How an antibody was fitted in silico to a charged hairpin turn

The most distinctive residue of this site is an asparagine in a short loop between two strands. A proline stands just before it and a glutamate just after the loop, while several arginines lie nearby. A binder therefore meets a small turn surrounded by charges of both signs. The target is a WYL domain-containing protein from Brevibacillus, and the binder is an antibody Fv.

Target sequence: MKYRCAPRVHVRVRDMFDPQTIETAPNGEMTVRTTMADDEWLTGMLLSYGDSVQVLAPDFIRQRIADTAKKMLACYETDQKR

Starting binder: VH: EVQLVESGGGLVQPGGSLRLSCAASGFTFSSYPMNWVRQAPGKGLEWVSYIEYDGSNTYYADSVKGRFTISRDNAKNSLYLQMNSLRAEDTAVYYCARTLPPGEEDGINGGFDYWGQGTLVTVSS VL: DIVMTQSPLSLPVTPGEPASISCRSSQSLLRSFGYTFLDWYLQKPGQSPQLLIYLASNRASGVPDRFSGSGSGTDFTLKISRVEAEDVGVYYCMQITDTVTFGQGTRLEIK

Predicted complex (target, then binder):
């Protein structure tokens, strides 16, 4: 799994992840590469960063994050039956 | 005043080796990523290599991978380029260049804001 | 690699007139979180390159406001609102990702 971190979380990511999993490109972009089990913990961890982390690979994880974000937004837009 | 001064260029035969140095002054060298960029005579700019401020990550152009090694000594405010297995196409002026570190609101590196005067490397029989 | 293509390659200009230089990338330079990693550099005759514009549109420190950068995606433009004699030299666009690629250069000359 590969994801890119926004500048505002660079310090948190360096504190939280093994330095060997972190790569900083010549333009300053921080990418994390990990092998993680595909489970609810993974999805929850990625979502905890909000819009400060973008999943780059694999595509099915990218799609799952996008679909979950749509569902989360819908929880707040459809309020008629509270 | 920020200064970058390259040295170690010269004439070398194909297959030979050469080590370039870049002496930095007027800024906190250990806070800045550094680059080597070269320019063949009468030609455009070609990026060669990049090194992080602490040396933790290095990157190379495909044309020099496996032959060139970038390094730095932050205690001596110096950047190095070890060039092995030199070829005629490596003939160029070699510049060291500083990457502008991110601003307060941005964690992304800027462009190459200061460049040295360059040192000429000629690879010829 | 990402190919950077500049036009024109030669640009004769009368002092006081505007100038425009185009740069096109073979791939989009728009990255995560909205960053666009495109720089412009000037190499004056006999000098080392100097940074003009970074992140497509940000003017480097000490660069006159007659210089401006614009564009996104694959198409980028450097504009000089009023060319001065000191602006003579070769202009390069540059992309930076995990590799770095320069355009071939645009030579600006006073006619």
């Amino acid at each position: 799994m590969k994801y890119r971190c926004a500048p505002r979380v660079h310090v948190r990511v360096r504190d939280m992840f093994d330095p060997q999993t972190i790569e900083t490109a010549p333009n300053g972009e921080m990418t994390v590469r990990t092998t993680m089990a595909d489970d609810e913990w993974l999805t929850g961890m990625l979502l905890s960063y909000g819009d400060s982390v973008q999943v780059l690979a694999p595509d099915f994880i990218r799609q799952r994050i996008a679909d979950t974000a749509k569902k989360m937004l819908a929880c707040y837009e459809t309020d008629q039956k509270r | 005043e920020v200064q970058l001064v390259e040295s170690g260029g010269g004439l070398v035969q194909p297959g030979g080796s050469l080590r370039l140095s870049c002496a930095a002054s007027g800024f906190t060298f250990s806070s800045y990523p550094m680059n080597w960029v070269r320019q063949a005579p009468g030609k455009g700019l070609e990026w060669v290599s990049y090194i992080e401020y602490d040396g933790s990550n290095t990157y190379y152009a495909d044309s020099v991978k496996g032959r060139f090694t970038i390094s730095r000594d932050n205690a001596k405010n110096s950047l190095y380029l070890q060039m092995n297995s030199l070829r005629a196409e490596d003939t160029a002026v070699y510049y060291c260049a500083r990457t502008l570190p991110p601003g307060e609101e941005d964690g992304i590196n800027g462009g190459f804001d200061y460049w040295g005067q360059g040192t000429l490397v000629t690879v010829s029989s | 690699d990402i190919v950077m293509t500049q036009s024109p390659l030669s640009l004769p200009v009368t002092p006081g007139e505007p100038a425009s230089i185009s740069c096109r990338s073979s791939q989009s330079l728009l990255r995560s979180f909205g960053y666009t990693f495109l720089d412009w550099y000037l190499q004056k005759p006999g000098q080392s390159p100097q940074l003009l514009i970074y992140l497509a549109s940000n003017r480097a420190s000490g660069v006159p406001d007659r210089f401006s950068g614009s564009g996104s995606g694959t198409d980028f433009t450097l504009k000089i609102s009023r060319v001065e004699a000191e602006d003579v030299g070769v202009y390069y666009c540059m992309q930076i990702t995990d590799t770095v690629t320069f355009g071939q250069g645009t030579r600006l000359e006073i006619k």

Every structure here is a model, and each reported effect rests on a computed interface score, not a measurement. H: and L: mark the binder's heavy and light chains, and residues are numbered sequentially along each chain. At the start, H:Tyr50 and H:Tyr59 covered target Pro26, L:Phe37 lay against target Asn27 and Glu29, and L:Arg31 paired with Glu29. Each trial below placed its substitutions in the baseline, the best design so far.

Trial 1 was H:I108T/L:S32P. H:Ile108, in CDR-H3, had lain against target Pro7 and Glu29. L:Ser32, in CDR-L1, had hydrogen-bonded to target Arg4 and Gln54. Placed in the baseline, the pair was predicted to shift binding favorably, and it became the new baseline. H:Thr108 held no lasting contact, while L:Pro32 still lay against Arg4. The modelled pose moved, bringing H:Glu52 into a hydrogen bond with target Thr24 and H:Tyr53 into one with target Arg14. The contacts do not show which substitution helped.

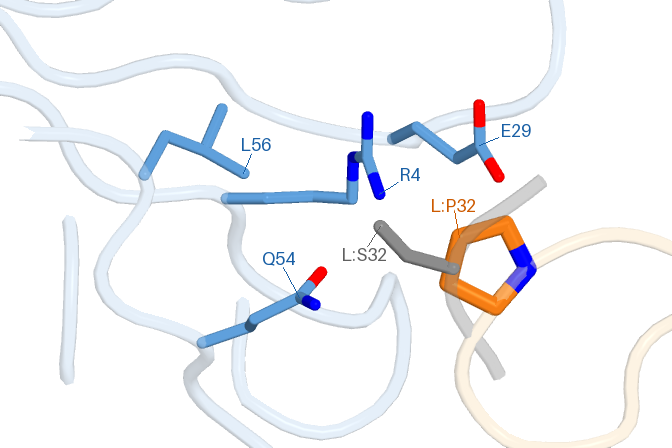
Close-up of L:S32P with the old side chain in gray, the new one in orange and target residues Arg4, Glu29, Gln54 and Leu56 in blue. These views use one predicted model apiece and draw its polar contacts as dashes; the discussion ignores those that don't recur across predictions.

Trial 2 was L:F37T, in CDR-L1, where the phenylalanine ring had rested on target Asn27 and Glu29. The binder was changed by this one substitution, and what followed for binding was a predicted impairment. The baseline stayed. L:Thr37 made only slight contact with Asn27, probably because it is smaller and has no aromatic ring.

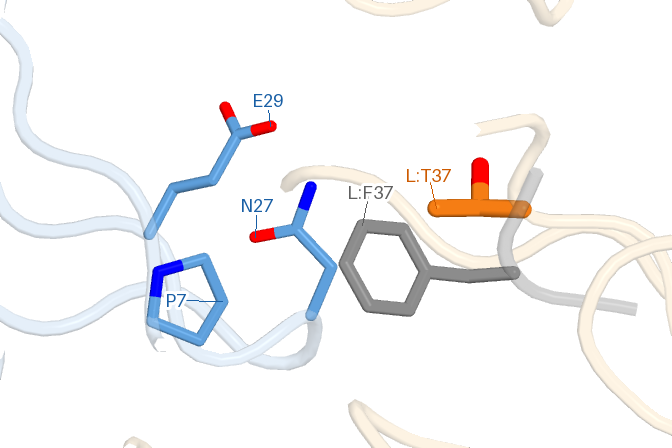
Close-up of L:F37T beside target Pro7, Asn27 and Glu29.

Trial 3 was H:Y53H, in CDR-H2. H:Tyr53 had both touched target Arg14 and hydrogen-bonded to it. In a word, the predicted effect on binding was neutral, or close to it, and the baseline was kept. H:His53 still lay against Arg14 but lost the hydrogen bond, which suggests that the ring contact was enough here.

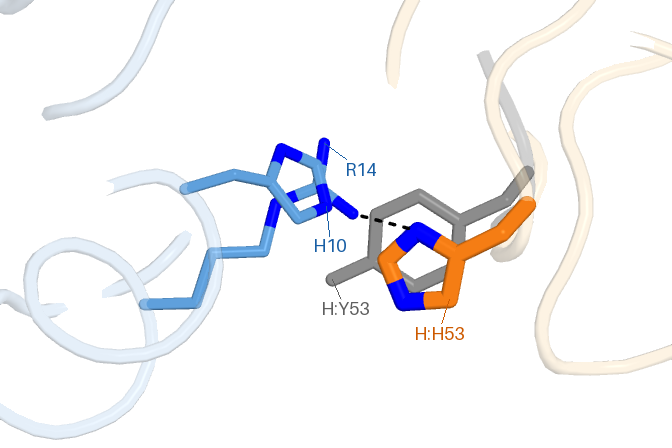
Close-up of H:Y53H beside target His10 and Arg14.

Trial 4 was L:Y35N/L:I96L. L:Tyr35, in CDR-L1, had touched target Pro7 and hydrogen-bonded to both the side chain and the backbone of target Arg8. L:Ile96, in CDR-L3, had covered target Pro26 and Asn27, with a backbone hydrogen bond to Asn27. With both changed, binding to the target was predicted to get worse, so the baseline stood. L:Asn35 scarcely reached Arg8. L:Leu96 kept its bond to Asn27 but lost Pro26. The shorter asparagine may have mattered, though this pair cannot separate the two effects.

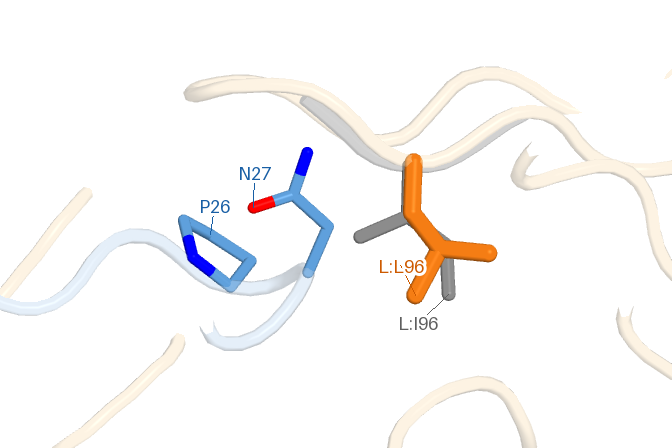
Close-up of L:I96L beside target Pro26 and Asn27.

Trial 5 was L:R31N/L:F37L. L:Arg31 had formed a salt bridge with target Glu29, and L:Phe37 had lain against Asn27 and Glu29. Placed in the baseline, the pair shifted predicted binding strongly in the unfavorable direction, and it was dropped. The model could not place either new side chain with confidence. Losing a positive charge and an aromatic ring together is a likely reason.

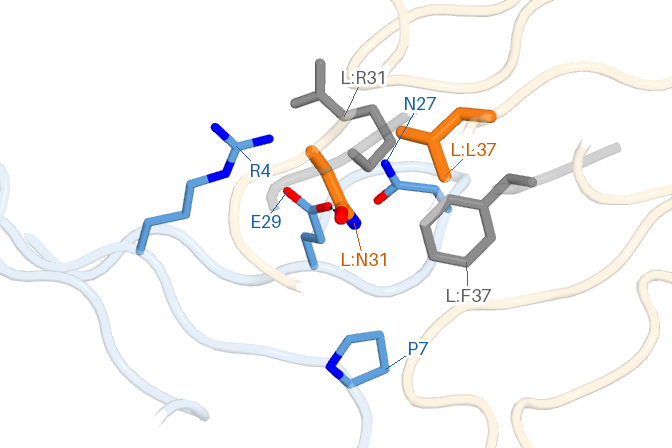
Close-up of L:F37L and L:R31N beside target Arg4, Pro7, Asn27 and Glu29.

Trial 6 was L:Y35N alone, removing the same contacts with Pro7 and Arg8 as in trial 4. The consequence for binding was a predicted impairment, and the baseline did not change. L:Asn35 only grazed Pro7 and Arg8, probably because it is smaller than tyrosine. This substitution was thus unfavorable without L:I96L, whose own share in trial 4 remains unknown.

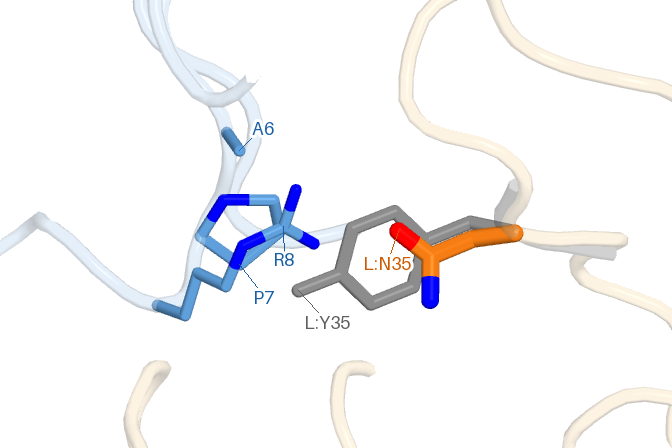
Close-up of L:Y35N beside target Ala6, Pro7 and Arg8.

Trial 7 was L:Y35R, at the position where tyrosine had touched Pro7 and hydrogen-bonded to Arg8. Summed up in a word, predicted binding was worse, and by a large margin. The baseline remained. The new side chain had no confident placement, and repulsion between its positive charge and that of Arg8 is a plausible cause.

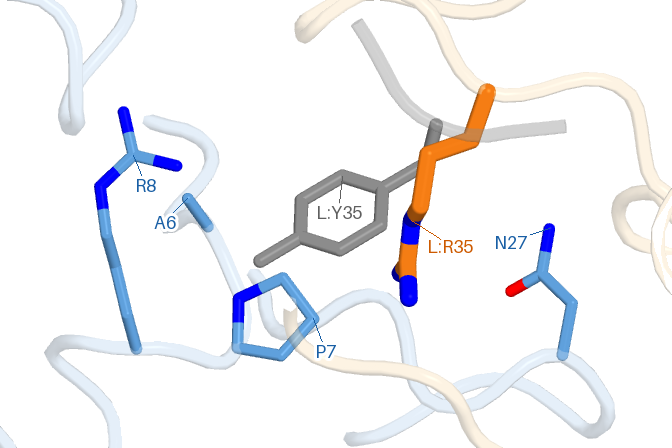
Close-up of L:Y35R beside target Ala6, Pro7, Arg8 and Asn27.

Trial 8 was L:R31N/L:Y35I. The old residues had supplied the salt bridge to Glu29 and the contacts with Pro7 and Arg8. With these two substitutions, binding was predicted to get worse, and the baseline was retained. L:Asn31 still hydrogen-bonded to Glu29 but brought no charge, and L:Ile35 still covered Pro7 but could not hydrogen-bond to Arg8. Either loss could have contributed.

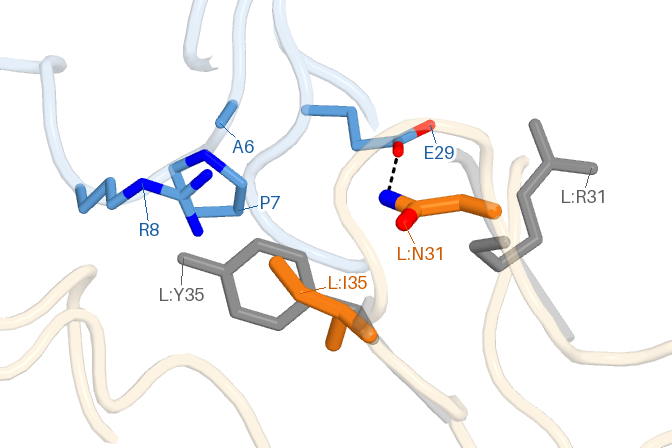
Close-up of L:Y35I and L:R31N beside target Ala6, Pro7, Arg8 and Glu29.

Trial 9 was H:E104N/L:R31L. H:Glu104, in CDR-H3, had made only faint contact with Arg8, while L:Arg31 had paired with Glu29. Placed in the baseline, the pair was predicted to shift binding unfavorably, and it was not carried forward. H:Asn104 had no lasting contact, and L:Leu31 brushed Asn27. An uncharged leucine cannot answer the charge of Glu29, which may explain part of the loss.

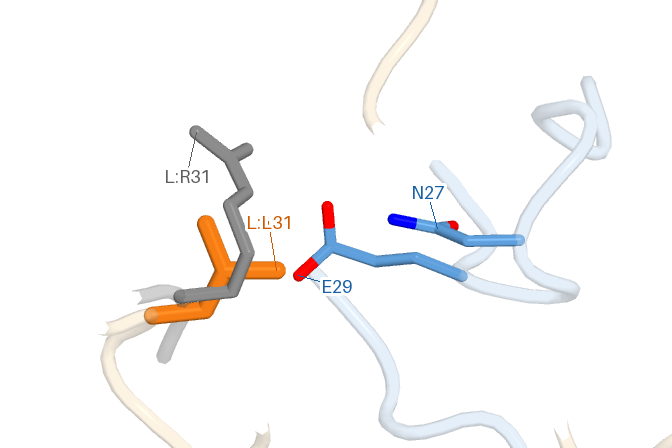
Close-up of L:R31L beside target Asn27 and Glu29.

Trial 10 was L:F37L alone, again replacing the ring that had rested on Asn27 and Glu29. What followed for binding was a predicted impairment, and the baseline held. L:Leu37 still touched Asn27 but no longer Glu29. As with threonine, the lack of an aromatic ring is the likely reason.

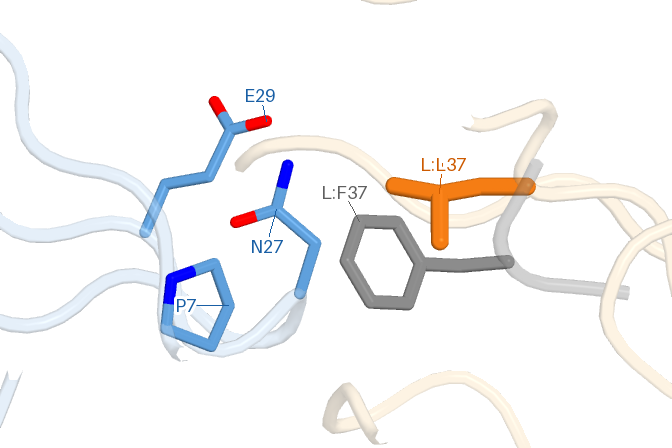
Close-up of L:F37L beside target Pro7, Asn27 and Glu29.

Trial 11 was H:Y53F, which took away the hydroxyl of a tyrosine that had touched and hydrogen-bonded to Arg14. In a word, the predicted change in binding was about neutral, so the baseline stayed. H:Phe53 kept its contact with Arg14 without the hydrogen bond. As with histidine, an aromatic ring seems to have been sufficient.

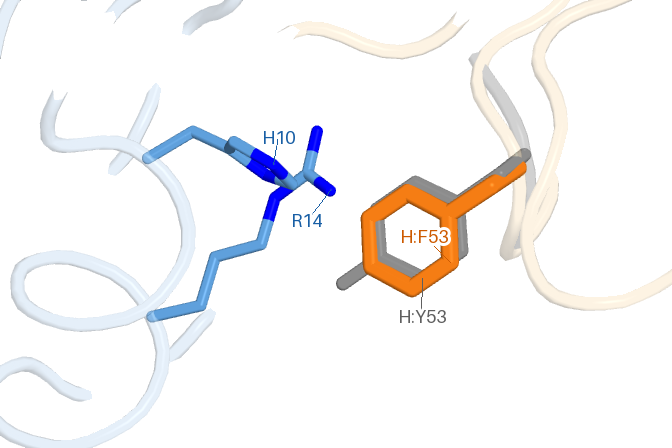
Close-up of H:Y53F beside target His10 and Arg14.

Trial 12 was H:E52L, in CDR-H2. H:Glu52 had formed a salt bridge with Arg14 and had both touched and hydrogen-bonded to Thr24. With this substitution, binding to the target was predicted to get better, and the design became the new baseline. H:Leu52 kept its contact with Thr24, while H:Asp54 formed a salt bridge with Arg14. The positive charge therefore still had a partner, which may be why losing the glutamate was tolerated.

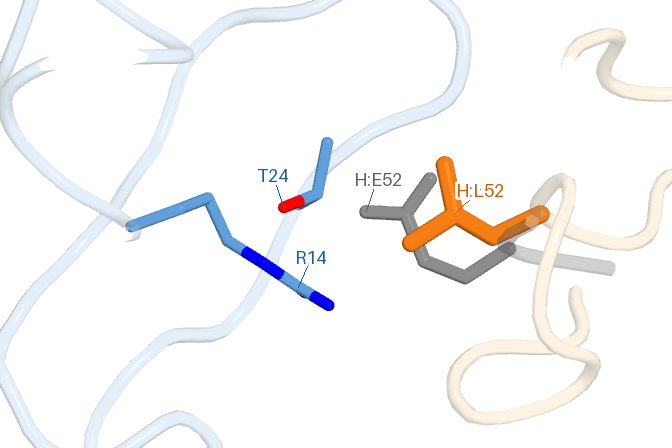
Close-up of H:E52L beside target Arg14 and Thr24.

Trial 13 was H:Y50T/L:Y35F. H:Tyr50, in CDR-H2, had lain against Pro26, and L:Tyr35 had touched Pro7 and hydrogen-bonded to Arg8. Placed in the new baseline, the pair shifted predicted binding unfavorably by a large margin, and it was dropped. H:Thr50 still touched Pro26, but L:Phe35 made only slight contact with Arg8. Phenylalanine has no hydroxyl to hydrogen-bond to Arg8, though the smaller threonine may also have cost something.

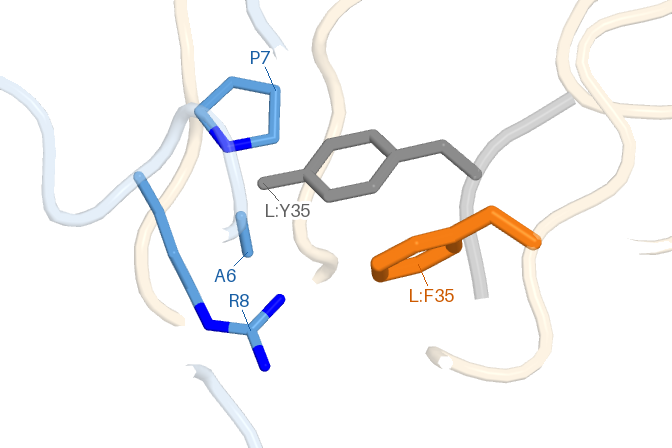
Close-up of L:Y35F beside target Ala6, Pro7 and Arg8.

Trial 14 was L:Y35E, replacing the same contacts with Pro7 and Arg8. What followed for binding was, by prediction, no clear net effect, and the baseline was kept. L:Glu35 formed a salt bridge with Arg8 but also sat near the like charge of Glu29. The attraction and the repulsion may have roughly cancelled.

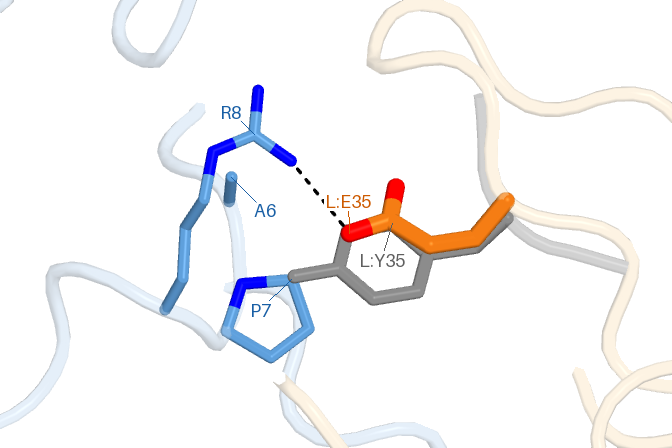
Close-up of L:Y35E beside target Ala6, Pro7 and Arg8.

Trial 15 was H:N109F/L:Y35F. H:Asn109, in CDR-H3, had lightly touched Pro7, Asn27 and Gly28, and L:Tyr35 had bonded to Arg8. In a word, predicted binding was worse, and the baseline remained. H:Phe109 lay against Gly28, and L:Phe35 against Pro7. The hydrogen bonds to Arg8 were gone, a likely but not isolated cause.

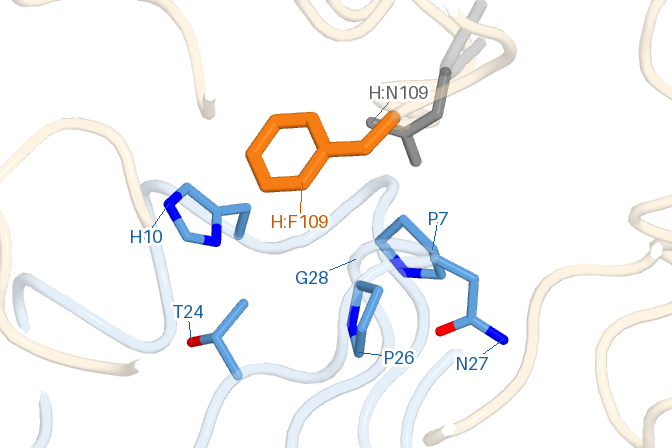
Close-up of H:N109F beside target Pro7, His10, Thr24, Pro26, Asn27 and Gly28.

Trial 16 was H:P102V/H:D106E, both in CDR-H3. H:Pro102 had lain against His10 and Gly28, while H:Asp106 had no lasting contact. With both in place, binding to the target was predicted to get better, and the design became the new baseline. Neither new side chain settled on the target. Their neighbor H:Glu105, however, now touched Arg8 and Val9 and hydrogen-bonded to the backbone of His10. The pair may have acted indirectly by changing the loop, but the contacts cannot divide the credit.

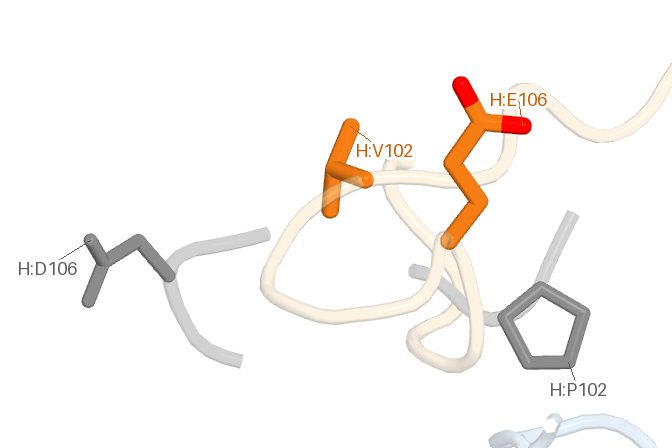
H:P102V and H:D106E, with the old binder laid onto the new pose and no target residue close enough to be drawn.

The best design was therefore the one from trial 16, which carried H:I108T, L:S32P, H:E52L, H:P102V and H:D106E. Its binding was predicted to be far better than that of the start.

Final binder: VH: EVQLVESGGGLVQPGGSLRLSCAASGFTFSSYPMNWVRQAPGKGLEWVSYILYDGSNTYYADSVKGRFTISRDNAKNSLYLQMNSLRAEDTAVYYCARTLPVGEEEGTNGGFDYWGQGTLVTVSS VL: DIVMTQSPLSLPVTPGEPASISCRSSQSLLRPFGYTFLDWYLQKPGQSPQLLIYLASNRASGVPDRFSGSGSGTDFTLKISRVEAEDVGVYYCMQITDTVTFGQGTRLEIK

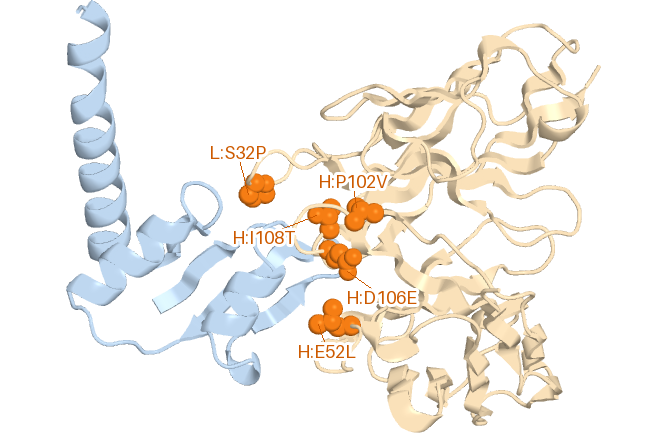
The whole final complex, with the target in pale blue, the binder in pale orange and the side chains that differ from the start shown as orange spheres.

For this target, the predictions favor a light chain that grips the turn and its charged neighbors. Position L:37 wants an aromatic ring against Asn27, since threonine and leucine each did worse alone. Position L:35 wants a side chain that can bond to Arg8. Tyrosine and glutamate scored about equally, asparagine was worse, and arginine, which repeats the target's own charge, was much worse. Isoleucine and phenylalanine also fared poorly there, but only alongside other substitutions. Position L:31 appears to want arginine opposite Glu29, though its replacements, too, were never tested alone.

On the heavy chain, H:53 accepted tyrosine, histidine or phenylalanine against Arg14, so a ring seems to matter more than a hydrogen bond. Leucine was favored at H:52, beside Thr24, with H:Asp54 left to pair with Arg14. In CDR-H3, an acidic H:Glu105 suits the basic stretch around Arg8 and Arg12, where the final model placed it. The gains from H:I108T/L:S32P and H:P102V/H:D106E are best kept as pairs until each substitution is tested alone. Above all, the predictions advise against placing positive charge beside Arg8, removing the ring at L:37, or leaving Glu29 without a positive partner.